# Editing a nanobody against a bacterial RidA family protein

A lysine on one of the target's helices was the most distinctive residue of this site: in the starting model, the nanobody met it with a hydrogen bond, a salt bridge and nonpolar packing all at once. The target was a bacterial RidA family protein, and the binder was a 113-residue nanobody (VHH). Nothing was measured at the bench, and every structure and effect described here came from computational prediction.

Target sequence: MALSKKRKPARRKSARQEISVPGLNPPISHYTDAVRFGNLLFLSGLAPLDAKGRLVGGSDPAKQTLKIFRNMKRILDAAGVGFGDVLKVTVYLTHIADRPKINPVRQAFFGKSRPASTLVEVSNLVIPGMRVEIEAVVGLPD

Starting nanobody sequence: QVQLQESGGGLVQPGGSLRLSCAASGTTVSDVDMGWYRQAPGKERELVASIFTSGFRDYAESVEGRFTISRDNVKNTLYLQMNSLKPEDTAMYYCRDDYSMSWGQGTQVTVSS

Co-folded model of the target and the binder:
């Protein structure tokens, strides 16, 4: 008989790690809060939601942005890093005119640190009333 | 080398006040983002208050309006003024330097009647 009864080879050790952070809203789709690969951490798009998934900040894009960065801080704390370790942010707005309203909030959290940045307008975001969503790539210490 | 030393904890009745201090060496408290965290037995460490190099201050919802984070650049010391204390504020309180990711050893706050 030529058929092999070989055991499946052990999976190679993966550098990829899915990260779920307590205190954030539960995932509303098929994603995790962040994925680590080597010394990089990729954050899922952050929405201005509390732990129960309720929109925070009403129609005020600055208050929504404040909540997004509070949510981001929880992920950064869990990873043992800070806003100074953020490499890239991508900001999605439903109204491009909101840019000057949210910029002071960005400066409040990032201070002297200036990550690479993309800011664009999109036609819609997933939760009714959302005006802002932000994703980030973060550098982890070796 | 950054070293952080918390003090000012203790036993206090509900509604009382305490001021925590975090003396820093090896870092300058105005040059880095800093925060106060707390951990109750059997719970994860949670953020209480942050002060950023921009001067912006941010608070956990559970303490907003009752706690104030501040720093004294001459004494190189971080403070947490805690007013209207509640039993749920009972925890070990830690300061943290977000740049070096250094922690203090903590100071116990116990709020009970």

Residues are numbered sequentially along each chain, with no antibody numbering scheme. The lysine was target Lys73. It formed a charged helical patch with Arg70 and Asp77, near a nonpolar patch made of Leu66, Phe83, Ala108 and Phe109. The nanobody covered this surface with CDR2, CDR3 and the framework residues Tyr37 and Leu47. Each mutant carried a single edit to the nanobody and was compared with the parent sequence, meaning the best design at that point.

## S54G

Ser54, in the binder's CDR2, hydrogen-bonded to the backbone of target Ala108 and packed against that residue. S54G removed its side chain. Predicted affinity fell sharply, and the mutant could not be placed reliably on the target. Glycine has no hydroxyl to offer and makes a loop more flexible, so the edit may have both removed an anchor and loosened CDR2. Ser54 was kept.

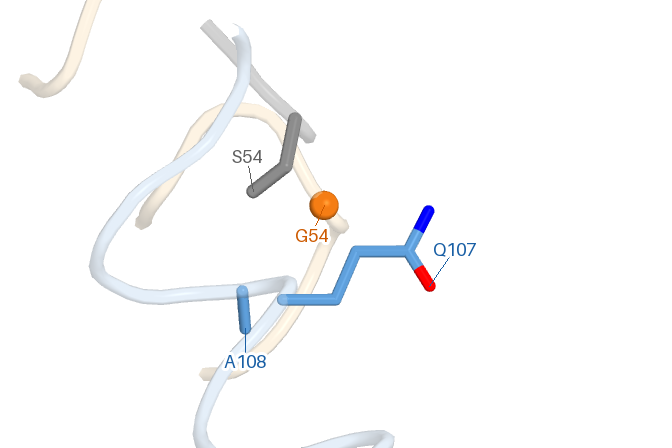
S54G near target Gln107 and Ala108, with the old side chain in gray, the new residue in orange and the target's residues in blue. Here and below, any dashes link polar atoms that lie close in one sampled model; the text counts only contacts that most of the models share.

## R96Y

In CDR3, binder Arg96 formed a salt bridge with target Asp77 while lying close to the like charge of target Lys73. R96Y put a neutral aromatic ring there. This mutant was a much poorer predicted binder, with no dependable model of the complex. Tyrosine would have relieved any repulsion from Lys73, but only by giving up the salt bridge, and the charge pair was probably worth more. The parent sequence stayed as it was.

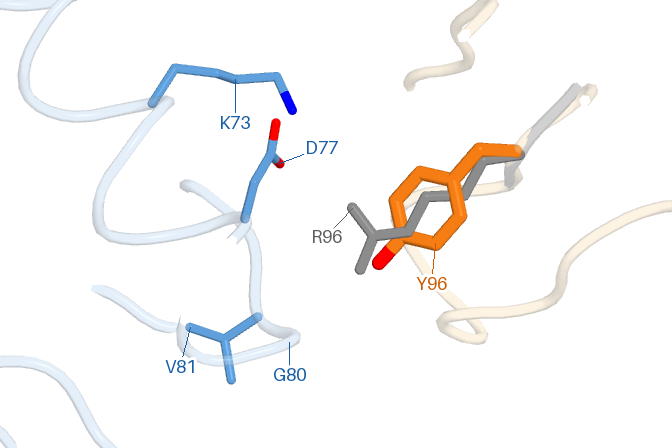
R96Y laid onto the parent's pose, with target Lys73, Asp77, Gly80 and Val81.

## S54A

S54A replaced the binder serine that hydrogen-bonded to the backbone of target Ala108, keeping its side-chain carbon but dropping the hydroxyl. Computed binding went down steeply, and no clear binding mode emerged. Alanine does not add the flexibility that glycine does, so the simplest explanation for both results was the missing hydroxyl and its hydrogen bond. The edit was discarded.

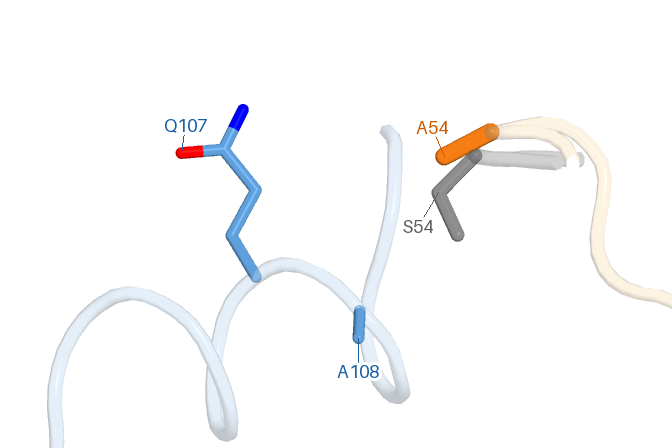
S54A superimposed on the parent's pose, beside target Gln107 and Ala108.

## F52P

Binder Phe52, in CDR2, rested against target Phe83 and Phe109, forming a small aromatic cluster. F52P exchanged it for proline. Predicted binding was greatly reduced, and the nanobody's position became uncertain. Proline's compact ring probably could not reach the target phenylalanines, and its constrained backbone may also have distorted the loop. Phe52 remained in the parent sequence.

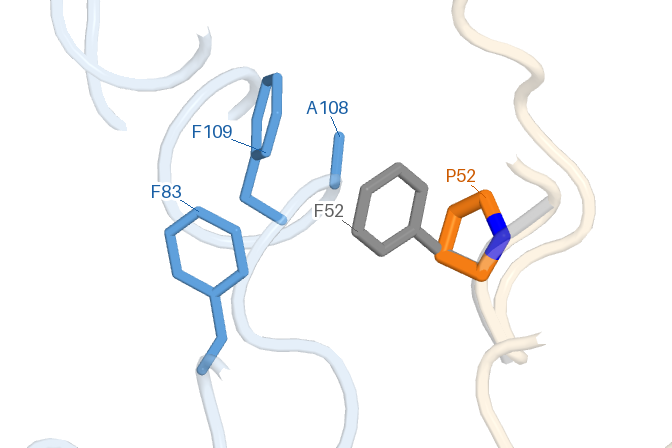
F52P placed on the parent's pose, with target Phe83, Ala108 and Phe109.

## F52W

F52W enlarged the binder ring that lay against target Phe83 and Phe109. The edit was predicted to diminish binding severely, and it left no trustworthy arrangement of the two proteins. Aromatic character alone was evidently not enough. A plausible reading was that tryptophan's fused rings were too broad for the space that phenylalanine filled. The edit was not carried forward.

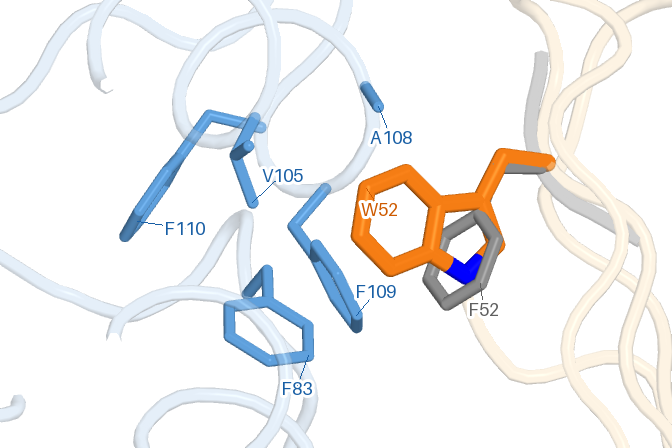
F52W overlaid on the parent's pose, among target Phe83, Val105, Ala108, Phe109 and Phe110.

## M101F

Met101, in the binder's CDR3, lay across the target loop residues Gly80 and Val81. M101F swapped its flexible chain for a rigid ring. Predicted affinity rose. Phe101 covered the same residues, so any gain seemed to come from the quality of the fit. Glycine leaves its backbone exposed as a fairly flat surface, which can suit an aromatic face, and phenylalanine has less freedom to lose on binding than methionine. M101F became part of the parent sequence.

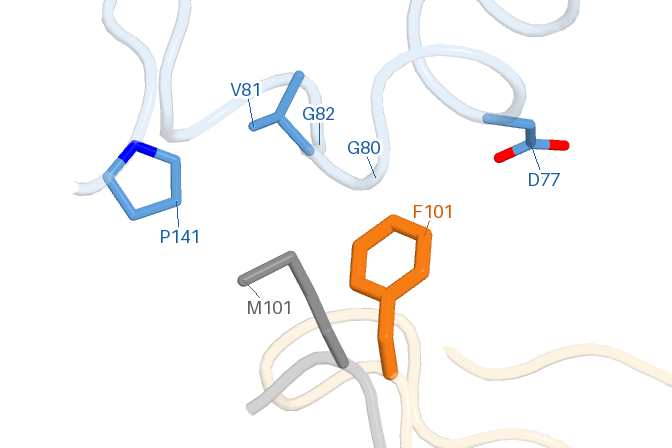
M101F with target Asp77, Gly80, Val81, Gly82 and Pro141.

## D58W

Binder Asp58, in CDR2, packed against target Arg70 and formed a salt bridge with it. D58W substituted a large, uncharged side chain. Computed binding dropped a long way, and the model did not settle on a convincing complex. Tryptophan can stack on arginine, but that possibility apparently did not make up for the lost charge pair, and the extra bulk may have crowded the interface. Asp58 was retained.

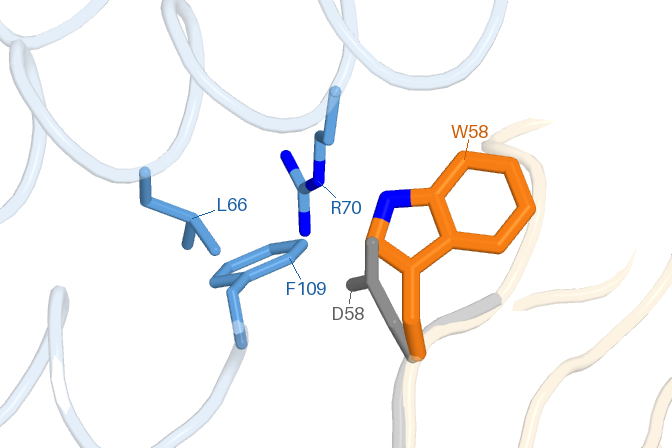
D58W laid onto the parent's pose, near target Leu66, Arg70 and Phe109.

## D33I

Asp33, in the binder's CDR1, had no consistent contact with the target. D33I replaced it with a branched hydrophobic residue. The mutant was a far poorer predicted binder and could not be positioned with confidence. Direct contacts did not explain this. Asp33 may have helped to hold the neighboring loops in shape or to balance the charge of the binding face, but neither idea was tested. The parent sequence was unchanged.

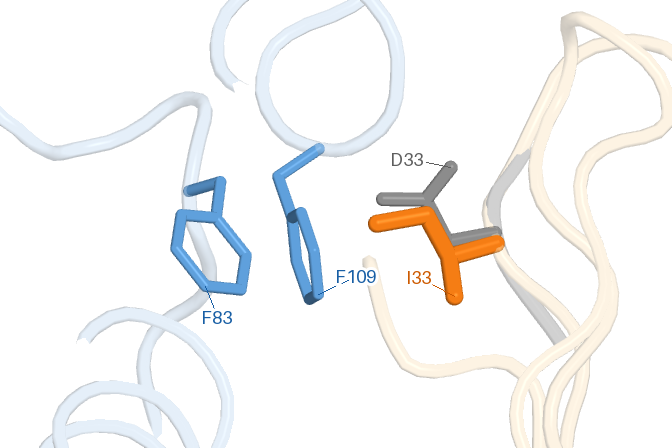
D33I superimposed on the parent's pose, with target Phe83 and Phe109.

## S54G with Phe101 present

S54G was applied to the parent sequence that now held Phe101, again removing the binder serine that bonded to the backbone of target Ala108. Predicted binding was strongly reduced, and the placement of the nanobody was once more unreliable. The gain in CDR3 did not appear to compensate for losing this CDR2 anchor, and serine stayed.

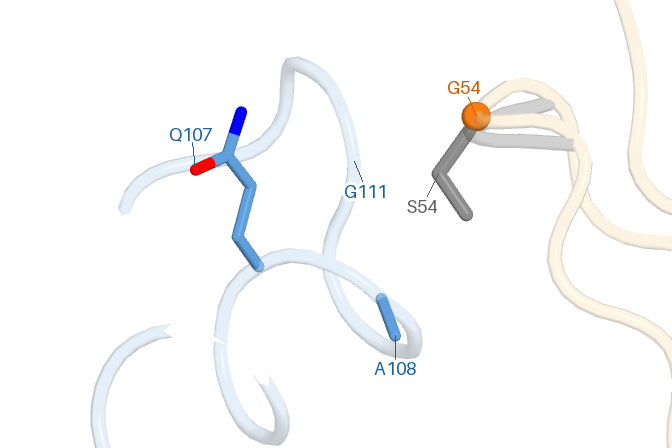
S54G placed on the parent's pose, beside target Gln107, Ala108 and Gly111.

## S50Y

Binder Ser50, in CDR2, only grazed target Lys73. S50Y introduced a much larger side chain at that spot. Predicted affinity fell heavily, and no well-defined complex was obtained. A light contact did not necessarily mean there was room to spare. Binder Tyr37, Leu47 and Asp98 already surrounded Lys73, and an added ring may have disrupted their arrangement. Ser50 was kept.

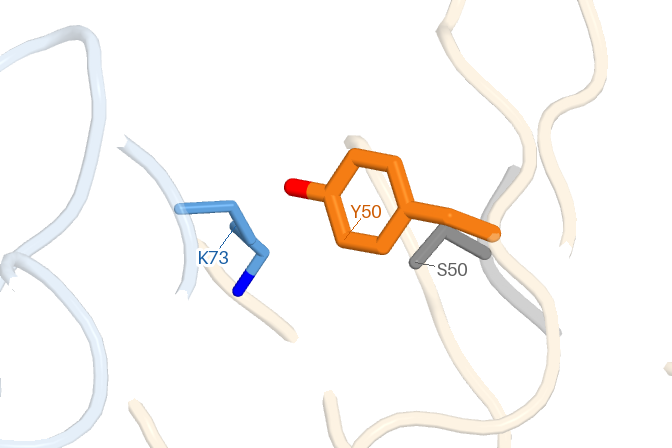
S50Y next to target Lys73.

## R96K

R96K kept the positive charge of binder Arg96, which paired with target Asp77 near target Lys73, but carried it on a smaller head group. Computed binding went up.

Lys96 preserved the salt bridge and remained close to Lys73. Elsewhere, binder Tyr37 now packed against Asp77, while binder Asp98 came near that same residue, a potentially unfavorable meeting of like charges. The slimmer lysine may have let the surfaces settle closer together. Taken with R96Y, this suggested that the position needed a positive charge and benefited from a compact one. R96K joined M101F in the parent sequence.

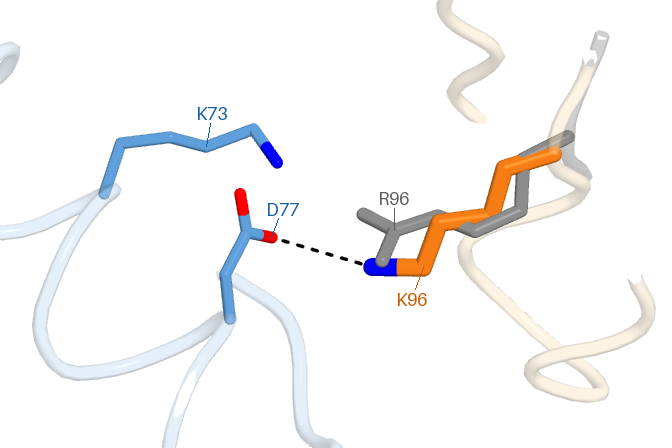
R96K with target Lys73 and Asp77.

## F52Y

F52Y added a hydroxyl to the binder ring that packed against target Phe83 and Phe109. Predicted binding was improved. Tyr52 kept the same partners and showed no new hydrogen bond, so the contacts did not account for the gain. Unlike tryptophan, tyrosine extends the ring at its tip without widening it, which may have preserved the fit while giving it a polar edge. The edit was carried forward.

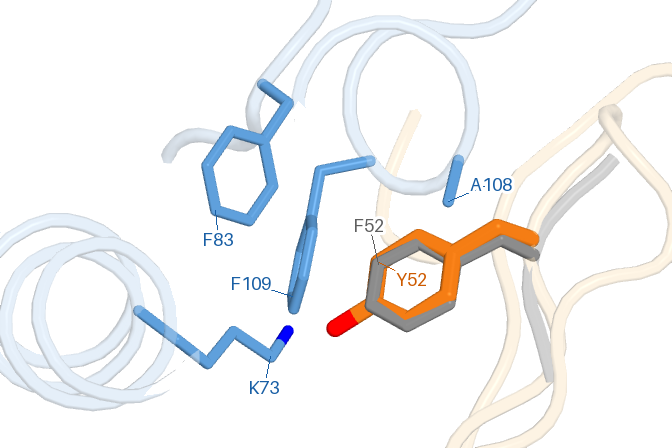
F52Y among target Lys73, Phe83, Ala108 and Phe109.

## S54G with Tyr52, Lys96 and Phe101 present

In this parent sequence, binder Ser54 still packed on target Ala108 and hydrogen-bonded to its backbone. S54G took that side chain away. The edit was predicted to diminish binding substantially. This time the complex could be interpreted: Gly54 had lost its hold on Ala108 and merely brushed target Gly111. That supported the earlier inference that the serine hydroxyl pinned this part of CDR2 to the target. Ser54 was retained.

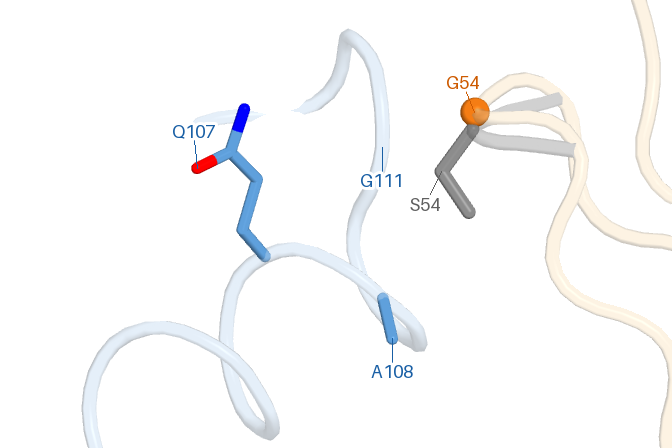
S54G near target Gln107, Ala108 and Gly111.

## F56P

Binder Phe56, in CDR2, spread across target Leu66, Ala108 and Phe109. F56P put proline in its place. Computed binding went far down, and the model gave no credible placement. Proline would have left much of this nonpolar patch uncovered and could also have bent the loop carrying Tyr52 and Ser54. This mutant could not separate the two effects, and Phe56 stayed.

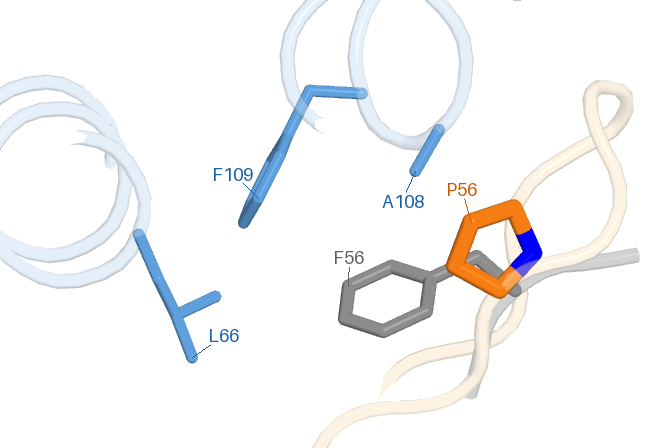
F56P overlaid on the parent's pose, with target Leu66, Ala108 and Phe109.

## Y52T

Y52T replaced the binder tyrosine lying on target Phe83 and Phe109 with a short residue that also bears a hydroxyl. The result was a much poorer predicted binder, with no reliable bound structure. Threonine was probably too short to reach the aromatic cluster. Across all the residues tried here, the position appeared to call for a single six-membered aromatic ring. Tyr52 remained.

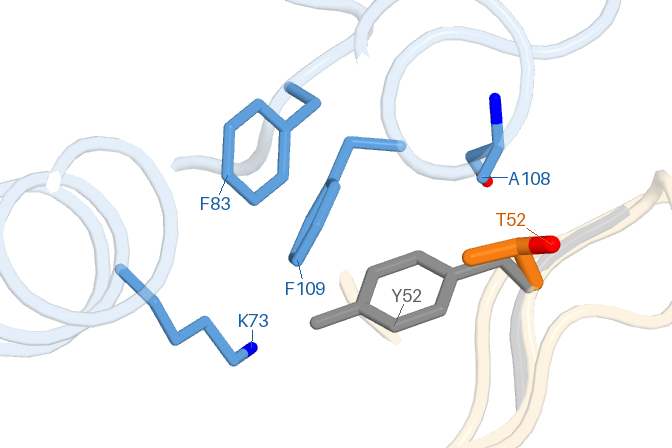
Y52T laid onto the parent's pose, with target Lys73, Phe83, Ala108 and Phe109.

## Y99S

Tyr99, in the binder's CDR3, made no lasting contact with the target. Y99S reduced it to a small polar residue. Predicted affinity rose. Ser99 made no lasting contact either, so the interface offered no direct explanation. Removing the ring may have helped CDR3 present nearby Asp98 and Phe101, although that remained a guess. The edit was kept.

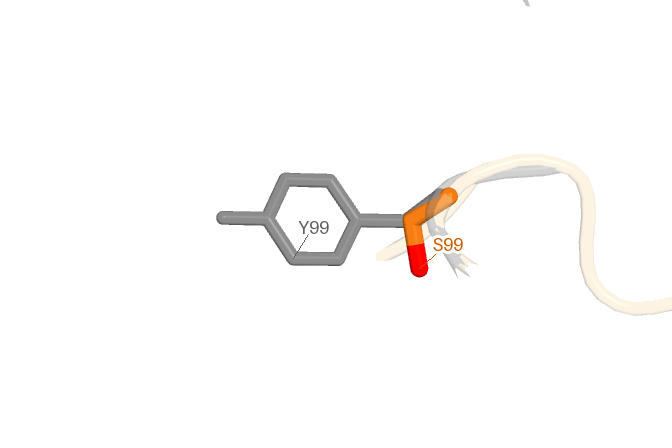
Y99S, with no target residue close enough to be drawn.

## The design with F52Y, R96K, Y99S and M101F

The best design overall combined these four edits. It was a far better predicted binder than the starting nanobody, and its interface was modelled with confidence.

Final nanobody sequence: QVQLQESGGGLVQPGGSLRLSCAASGTTVSDVDMGWYRQAPGKERELVASIYTSGFRDYAESVEGRFTISRDNVKNTLYLQMNSLKPEDTAMYYCKDDSSFSWGQGTQVTVSS

Most of the original contacts survived. Binder Phe101 now lay against target Asp77 and Gly80, and binder Asp58 kept its salt bridge to target Arg70, though it no longer packed against it.

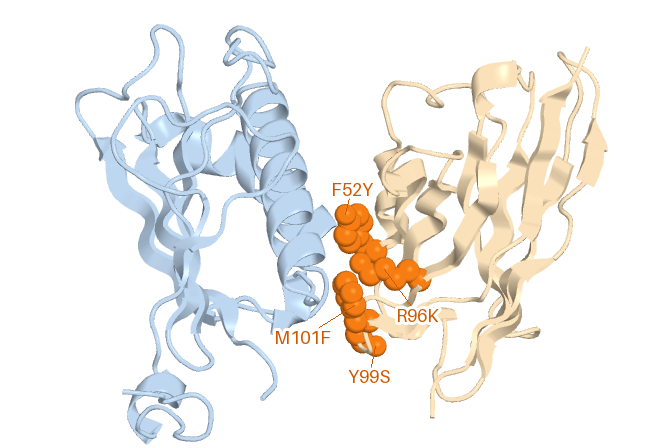
The whole final complex, with the target in pale blue, the binder in pale orange and the side chains that differ from the start as orange spheres.

## What the predictions favored at this site

On the target's nonpolar patch, the predictions favored aromatic rings of moderate size: tyrosine, or less so phenylalanine, at binder position 52 against target Phe83 and Phe109, and phenylalanine at 56 over Leu66, Ala108 and Phe109. Between them, they favored serine at 54 for its hydrogen bond to the backbone of target Ala108. Near the target's Gly80 loop, phenylalanine was preferred to methionine at binder position 101.

On the charged helix, they favored complementary partners: binder Asp58 for target Arg70, binder Asp98 for target Lys73, and lysine ahead of arginine at binder position 96 for target Asp77. Binder Tyr37 hydrogen-bonded to Lys73 and Asp77, and binder Leu47 packed on Lys73. Tyr37, Leu47 and Asp98 were never edited, so their importance rested on the modelled contacts alone.

In the binder, the predictions argued against trading the salt bridges at 58 or 96 for aromatic bulk, removing the hydroxyl at 54, placing proline at 52 or 56, using tryptophan or threonine at 52, and enlarging Ser50 to tyrosine. Positions without steady target contacts also mattered, with aspartate favored over isoleucine at 33 and serine over tyrosine at 99.